The target is endoribonuclease YbeY from the Patescibacteria group: MISIEVMNLTKQKIAEKDVMLTIKKIIKKLRQKKGFSFLKTVDLSIAFIGEGEMKKINKKYRKINKPTDELSFLLSKTKTKLSGEILLCPTIINQKNYSLLTTHYSLKLNYLLAHAFLHLCGFDHKTNKQYKVMEKIAKKLY

The starting binder is a nanobody: QVQLQESGGGLVQPGGSLRLSCAASGTILYINNMGWYRQAPGKERELVASILHEFVALYAESVEGRFTISRDNVKNTLYLQMNSLKPEDTAMYYCRDYHDKSWGQGTQVTVSS

Computed backbone of the complex, before any changes:
């Protein structure tokens, strides 16, 4: 079962249906791969928040007194269930390029959704090698 | 199914305060992943405040610093404390349980001079 809630706490218009479709597609594609049995049941909240709110949360949980584009919080992971939360800041997303050939917001958002969800799944990009592995997987999801 | 009932709305002057309550009953297990929405006449419903996991509260920019979301897990009740109310806060206020996707009936808040 896939249960997703998309929330918008900003003044910006967010295509919430498109976000919902994109994240469901990502989850379904990952479910088909070996090693992703924990995605049998997924409970996920995705919230779009302002710069001020992102800065406060990033300071509280990451000790960084700046807004960021994305924060992910893993709530639980079992053999068959993943539960987590993703926070996104549209203002910061608009300012970043993500090494994409376009400034189109929807493509940046799809890129970030894939990366955020892979973070919840346990992928990391602390090194250049980890980053390249994660990028390769993420490009096939959207 | 989760059943939600809002209360605490009313008429108040600008600068005043109100406290909204959302009593949850039925099969609710956790007062996590709930939120307050509002809908002004002729406008789309907008999210005002959310409580996600146990201690994370999120606020819309328009209400930050003025509104506080909280909960009482013994009473299974979600609260919205609204201070420094403005005419633009006038709306029907609803609570929502994100897990069950349930809505309450709403409570009217009117801020008028």
């Amino acid at each position: 079962m896939i249960s997703i809630e998309v929330m918008n706490l900003t003044k910006q218009k967010i295509a919430e249906k498109d976000v919902m479709l994109t994240i469901k597609k990502i989850i379904k594609k990952l479910r088909q791969k070996k090693g992703f049995s924990f995605l049998k049941t997924v409970d996920l909240s995705i919230a779009f928040i302002g710069e001020g709110e992102m800065k406060k949360i990033n300071k509280k949980y990451r000790k960084i007194n700046k807004p960021t584009d994305e924060l992910s919080f893993l709530l639980s992971k079992t053999k068959t269930k993943l539960s987590g939360e993703i926070l996104l800041c549209p203002t910061i997303i608009n300012q970043k390029n993500y090494s994409l050939l376009t400034t189109h917001y929807s493509l940046k958002l799809n890129y970030l959704l894939a990366h955020a969800f892979l973070h919840l799944c346990g992928f990391d990009h602390k090194t250049n090698k980890q980053y390249k592995v994660m990028e390769k997987i993420a490009k096939k999801l959207y | 199914q989760v059943q939600l009932q809002e209360s605490g709305g009313g008429l108040v002057q600008p600068g005043g305060s109100l406290r909204l309550s959302c009593a949850a009953s039925g099969t609710i297990l956790y007062i996590n992943n709930m939120g307050w929405y509002r809908q002004a006449p002729g406008k789309e419903r907008e999210l005002v405040a959310s409580i996600l996991h146990e201690f994370v509260a999120l606020y819309a920019e328009s209400v930050e610093g003025r509104f506080t979301i909280s909960r009482d897990n013994v009473k299974n009740t979600l609260y919205l404390q609204m201070n420094s109310l403005k005419p633009e806060d006038t709306a029907m206020y609803y609570c929502r349980d994100y897990h069950d996707k349930s809505w309450g009936q709403g409570t009217q808040v009117t801020v008028s001079s």

The site spans a set of target strands and a neighboring helix. It has a hydrophobic stretch (Met7, Leu9, Ile49, Ile57, Tyr61, Phe73, Leu75, Leu87) and several acidic residues (Glu5, Asp43, Glu53, Glu85). The nanobody meets it with CDR2, CDR3 and part of the framework. Numbering is sequential along each chain, with no antibody scheme. All structures and outcomes here are computed rather than measured, so read every effect on binding as a prediction.

## Variant 1: p.Arg96Ser

Arg96, in the binder's CDR3, forms a salt bridge with target Glu5. With serine there, computed binding goes down relative to the starting design. The variant cannot be placed reliably on the target, so the lost charge pair is only a plausible cause.

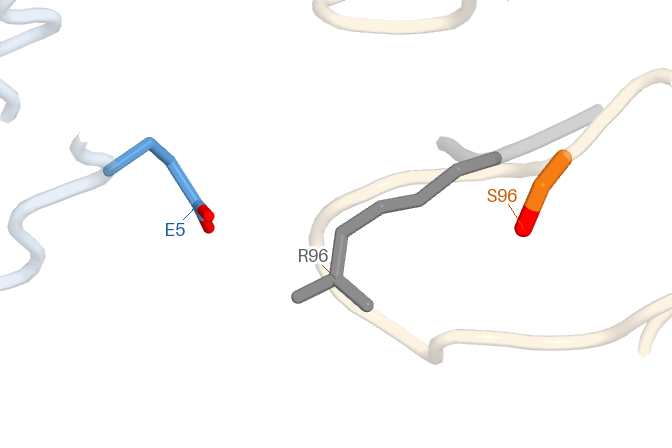
Close-up of p.Arg96Ser with target Glu5, showing the old side chain in gray, the new one in orange and the target in blue. Throughout, dashed lines are the polar contacts of just the one model drawn; the text goes by what most predictions agree on, which may be fewer bonds.

## Variant 2: p.Val56Arg

In CDR2, Val56 rests against target Tyr61. The arginine variant is expected to be a much stronger binder and becomes the best design so far.

Arg56 hydrogen-bonds to target Tyr61, lies against that ring and Phe73, and forms a salt bridge with Glu85. It probably suits this spot because its long chain covers aromatic surface while delivering a charge to the acid. Elsewhere, binder Asn33 gains hydrogen bonds to target Glu5 and Ser45, and the backbone of binder Tyr59 gains one to Glu53. Binder Arg96 and Lys101 give up their salt bridges to Glu5.

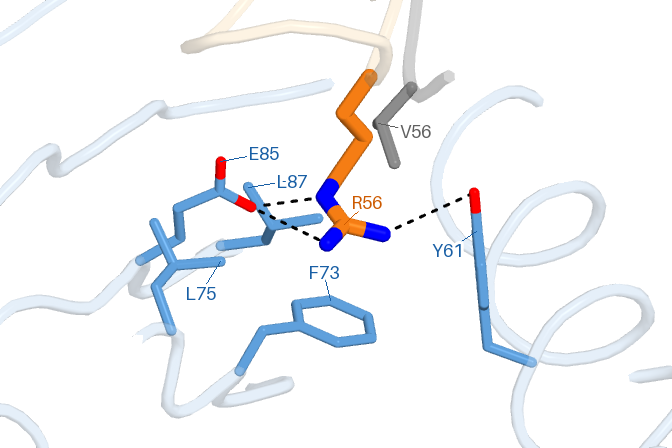
p.Val56Arg among target Tyr61, Phe73 and Glu85.

## Variant 3: p.Ala57Arg

The neighboring binder residue, Ala57, only grazes target Glu53. Arginine here is inferior by the score to the Arg56 design. It stays just as marginal and forms no salt bridge, so the contacts do not explain the drop.

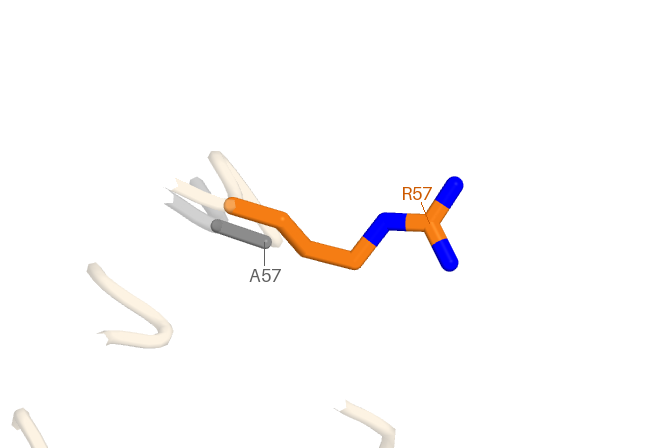
p.Ala57Arg, with no target residue near enough to draw.

## Variant 4: p.Leu58Lys

Leu58 of CDR2 nestles among target Leu9, Ile49, Ile57 and Leu87. Computed binding falls sharply with lysine. No dependable bound structure emerges, but burying a charge among four aliphatic side chains is likely to be costly.

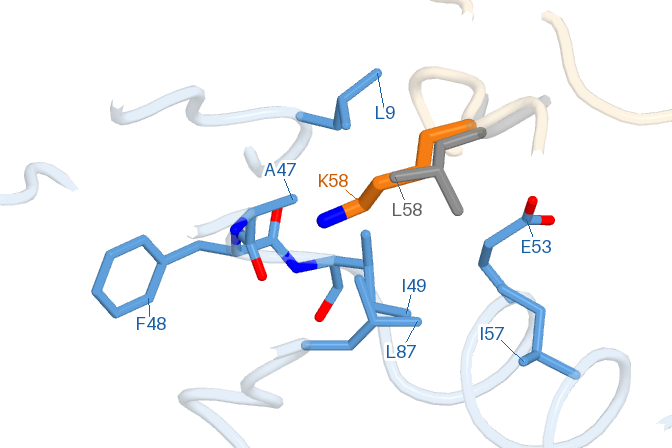
p.Leu58Lys overlaid on the earlier design's pose, with target Leu9, Ile49, Ile57 and Leu87.

## Variant 5: p.Leu52Lys/p.Leu58Tyr

Two CDR2 leucines change together: Leu52, which touches target Met7 and Glu85, and Leu58 in its hydrophobic cluster. The result is far inferior by the score. Its placement is uncertain, and neither substitution can be blamed alone. A charge beside Met7 and a bulky ring in the cluster could both fit poorly.

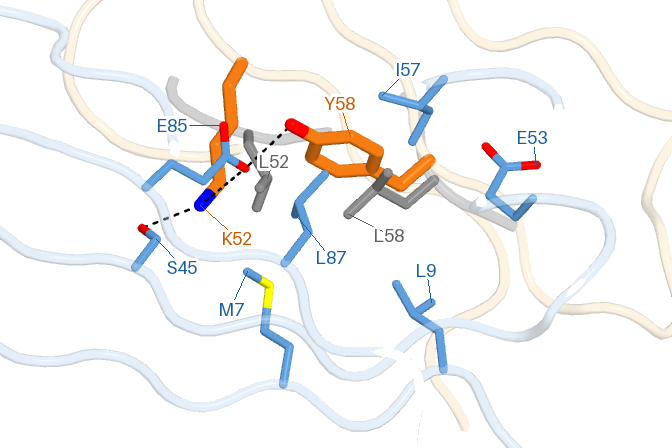
p.Leu52Lys/p.Leu58Tyr with target Met7, Leu9, Ile57, Glu85 and Leu87.

## Variant 6: p.Tyr98Phe

Tyr98 in CDR3 lies against target Glu5 and Met7. Removing its hydroxyl is expected to give a weaker binder. Phenylalanine keeps both contacts, so direct packing does not explain the result. Binder Asn33 loses its hydrogen bond to Glu5, which hints at an effect that depends on the surrounding residues.

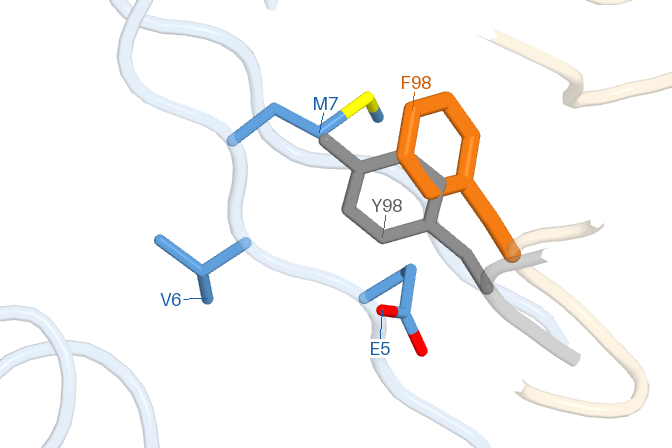
p.Tyr98Phe beside target Glu5, Val6 and Met7.

## Variant 7: p.Tyr59Val/p.His99Phe

Tyr59 in CDR2 contacts target Glu53, partly through a backbone hydrogen bond, while His99 in CDR3 brushes target Ser3 and Glu5. Together, the substitutions lower computed binding.

Val59 still touches Glu53 but lacks the hydrogen bond, and Phe99 makes no lasting contact. Binder Ala60 and Glu61 pick up contacts around target Leu9, while binder Asn33, Leu58 and Glu64 lose links to Glu5, Leu87 and Lys56, respectively. This variant alone cannot show which substitution is responsible.

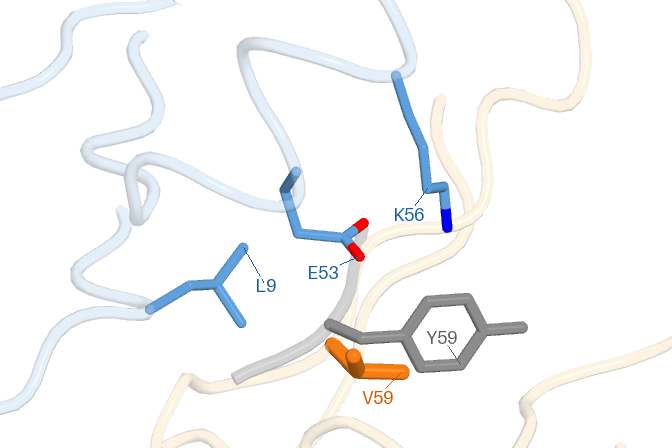
p.Tyr59Val with target Leu9, Glu53 and Lys56.

## Variant 8: p.Ser50Arg/p.His53Arg

Within CDR2, Ser50 touches target Leu9, and His53 touches target Leu75 and Glu85. The double arginine is inferior by the score.

Both new residues form salt bridges, Arg50 with target Glu5 and Arg53 with target Asp43. However, binder Asn33 loses both hydrogen bonds and Leu58 parts from target Ile49. Fitting in two long side chains may disturb more than the new charge pairs repay.

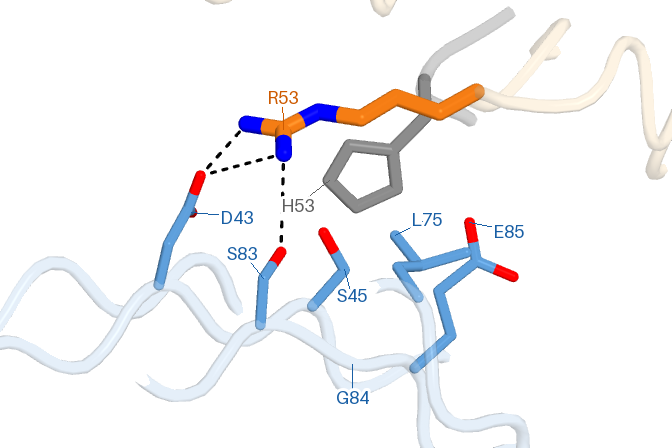
p.His53Arg near target Asp43, Leu75, Ser83 and Glu85.

## Variant 9: p.Tyr59Val

Binder Tyr59, the partner of target Glu53, now changes by itself. Computed binding is essentially unchanged, and the best design so far keeps tyrosine.

Val59 retains both the packing and the backbone hydrogen bond, so the ring seems dispensable. The shifts elsewhere match those of variant 7, which points to p.His99Phe, alone or in combination, as the liability there.

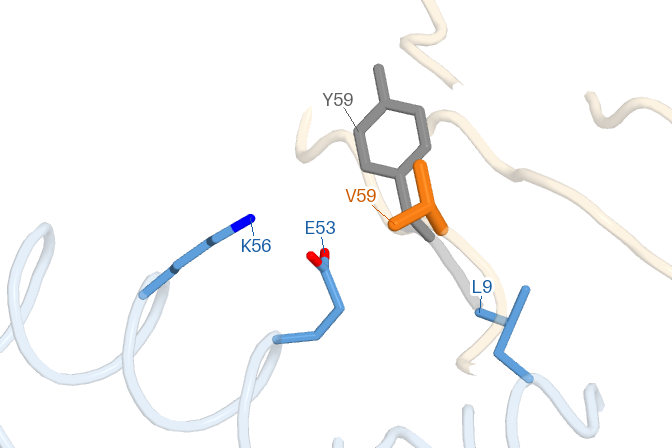
p.Tyr59Val next to target Leu9, Glu53 and Lys56.

## Variant 10: p.Tyr98Arg

Arginine replaces the CDR3 ring that covers target Glu5 and Met7. The prediction is a weaker binder. Arg98 forms salt bridges with target Glu5 and Asp43 but leaves Met7, suggesting that a ring against the methionine is worth more here than added charge pairs.

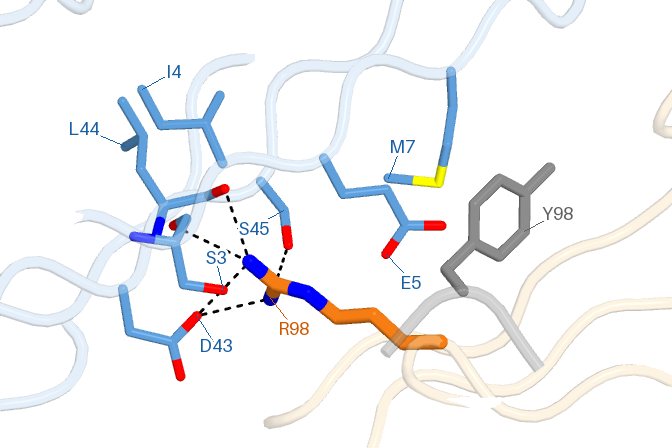
p.Tyr98Arg with target Glu5, Met7 and Asp43.

## Variant 11: p.Glu54Ser

Glu54 in CDR2 has no consistent partner on the target. With serine, computed binding goes up, and the substitution joins Arg56 in the best design so far.

Ser54 touches target Leu75 and hydrogen-bonds to Glu85 through both backbone and side chain, although binder Asn33 loses its hydrogen bonds. A small, neutral donor can probably approach a carboxylate that would repel glutamate.

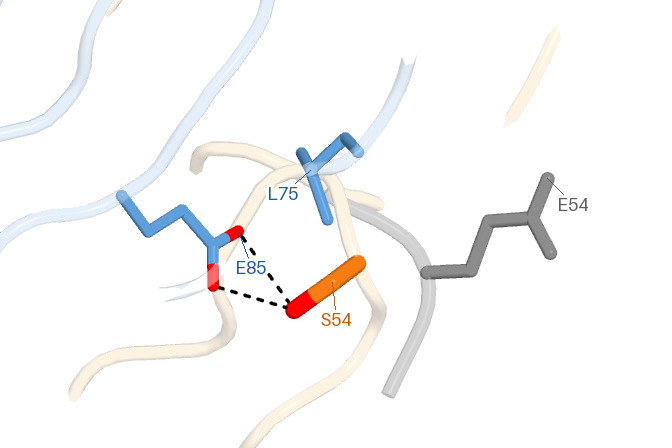
p.Glu54Ser beside target Leu75 and Glu85.

## Variant 12: p.His53Lys/p.Tyr98Phe

Binder His53 now leans on target Leu75, and binder Tyr98 still covers Glu5 and Met7. This pair is superior by the score, and both substitutions are carried forward.

Lys53 forms a salt bridge with target Asp43, and Phe98 keeps the ring contacts. Binder Asn33 regains its hydrogen bonds and touches Met7, while Ser54 leaves Leu75. Since p.Tyr98Phe alone is unfavorable in variant 6, lysine is the likelier contributor, but it is not tested alone and the background has changed.

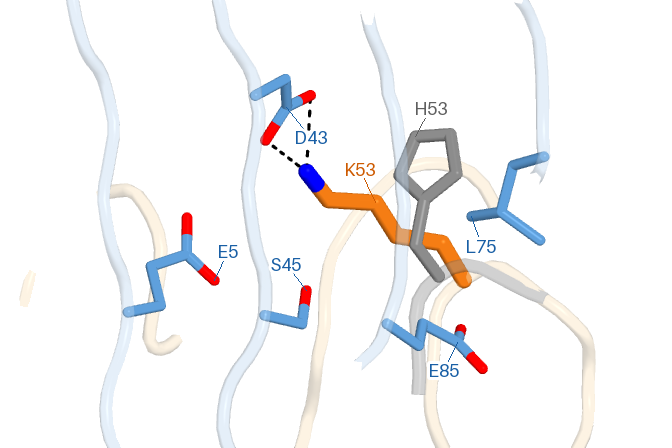
p.His53Lys with target Asp43, Ser45, Leu75 and Glu85.

## Variant 13: p.Phe98Trp

A larger ring replaces binder Phe98 against target Glu5 and Met7. Computed binding holds about level, so phenylalanine stays. Trp98 keeps both contacts and adds a hydrogen bond to the backbone of target Val6. The position apparently tolerates extra bulk without rewarding it.

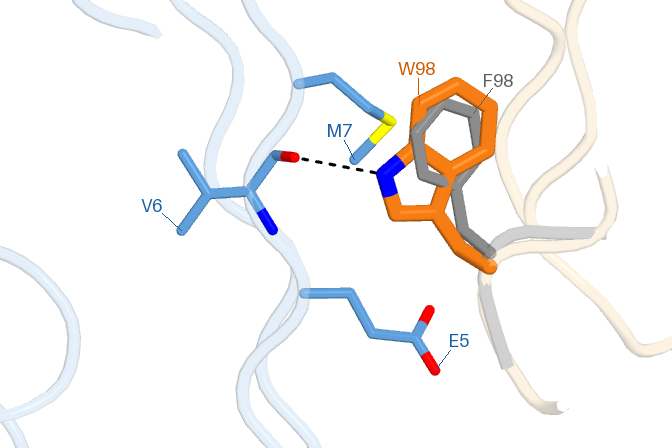
p.Phe98Trp against target Glu5, Val6 and Met7.

## Variant 14: p.Asn33Arg/p.His99Met

Asn33 in CDR1 hydrogen-bonds to target Glu5 and Ser45 and touches Met7, whereas binder His99 only skims Glu5. The variant is expected to bind more weakly.

Arg33 trades those contacts for salt bridges with target Glu5 and Asp43, and Met99 stays peripheral. Binder Lys53 ends up near target Lys81, a like charge, and binder Leu58 loses Ile57. These rearrangements may explain the drop, though the two substitutions cannot be separated.

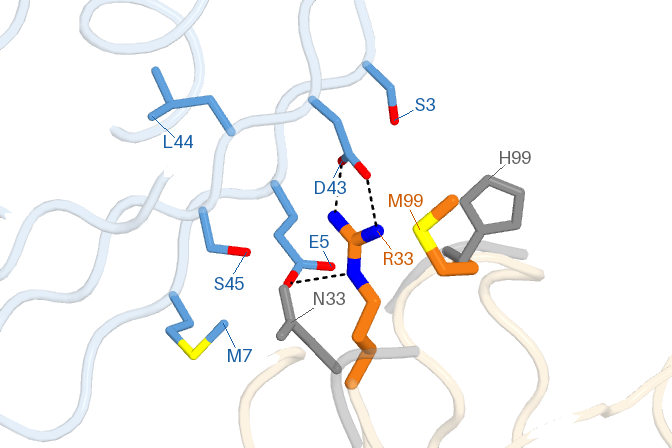
p.Asn33Arg/p.His99Met with target Ser3, Glu5, Met7, Asp43 and Ser45.

## Variant 15: p.Arg56Phe

Binder Arg56 lies along target Tyr61 and Phe73 and pairs with Glu85. Phenylalanine sends computed binding steeply down.

Phe56 touches both rings and target Ile57 but cannot form the salt bridge. Binder Leu58 also loses part of its packing, and Tyr59 its backbone hydrogen bond. Hydrophobic contact alone seems insufficient here, as with the original valine.

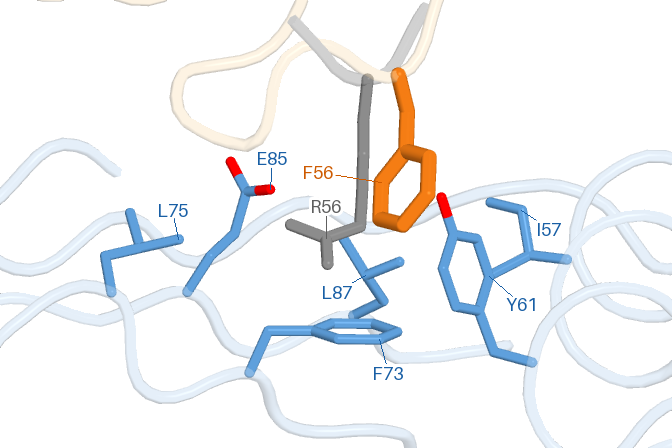
p.Arg56Phe among target Ile57, Tyr61, Phe73 and Glu85.

## Variant 16: p.Arg56Ser/p.Phe98Gly

Two binder residues shrink: Arg56, which contacts target Tyr61, Phe73 and Glu85, and Phe98, which covers Glu5 and Met7. By the score, the variant is far inferior. Ser56 scarcely reaches Tyr61, and Gly98 only grazes Glu5. Both losses probably matter, though their shares are unknown.

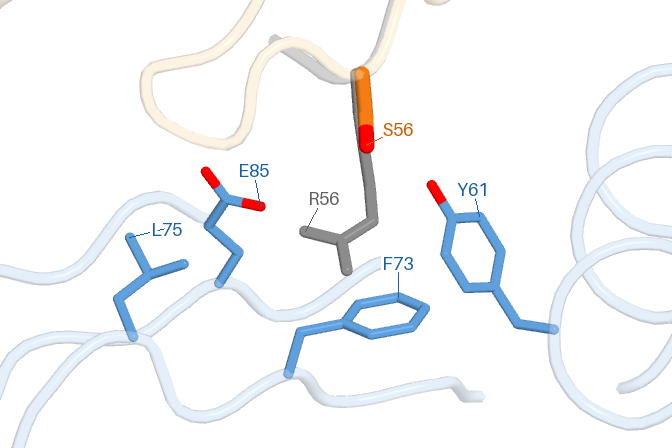
p.Arg56Ser with target Tyr61, Phe73, Leu75 and Glu85.

## What the predictions favor

The best design overall carries p.His53Lys/p.Glu54Ser/p.Val56Arg/p.Tyr98Phe. Its interface is modeled with confidence, and it is expected to bind far more strongly than the start.

Its sequence is: QVQLQESGGGLVQPGGSLRLSCAASGTILYINNMGWYRQAPGKERELVASILKSFRALYAESVEGRFTISRDNVKNTLYLQMNSLKPEDTAMYYCRDFHDKSWGQGTQVTVSS

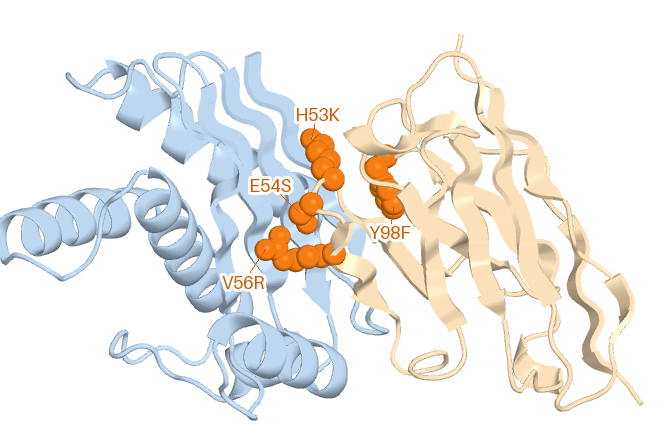
The final complex, with the target in pale blue, the binder in pale orange and the side chains that differ from the start as orange spheres.

The predictions favor a CDR2 that covers the target's hydrophobic surface while pairing with its acids. The clearest preferences are arginine at binder position 56, spanning target Tyr61, Phe73 and Glu85, and a small hydrogen-bond donor at 54, also facing Glu85. Leucine suits position 58 in the aliphatic cluster, and binder Leu47 and Leu52 add packing on target Met7. Lysine at 53, paired with target Asp43, is favored as part of a double substitution.

Position 98 does best with an aromatic ring against target Met7, though the preferred ring may depend on its neighbors. Asparagine at 33 supplies compact hydrogen bonding, and 59 accepts valine as well as tyrosine. Framework Glu46 and Glu64 add salt bridges to target Lys11 and Lys56.

The predictions argue against putting a charge at 58, removing the one at 56, or giving up the ring at 98. They also discourage adding arginine wherever an acid is near: several variants gain salt bridges while losing existing packing or hydrogen bonds, and their computed binding goes down.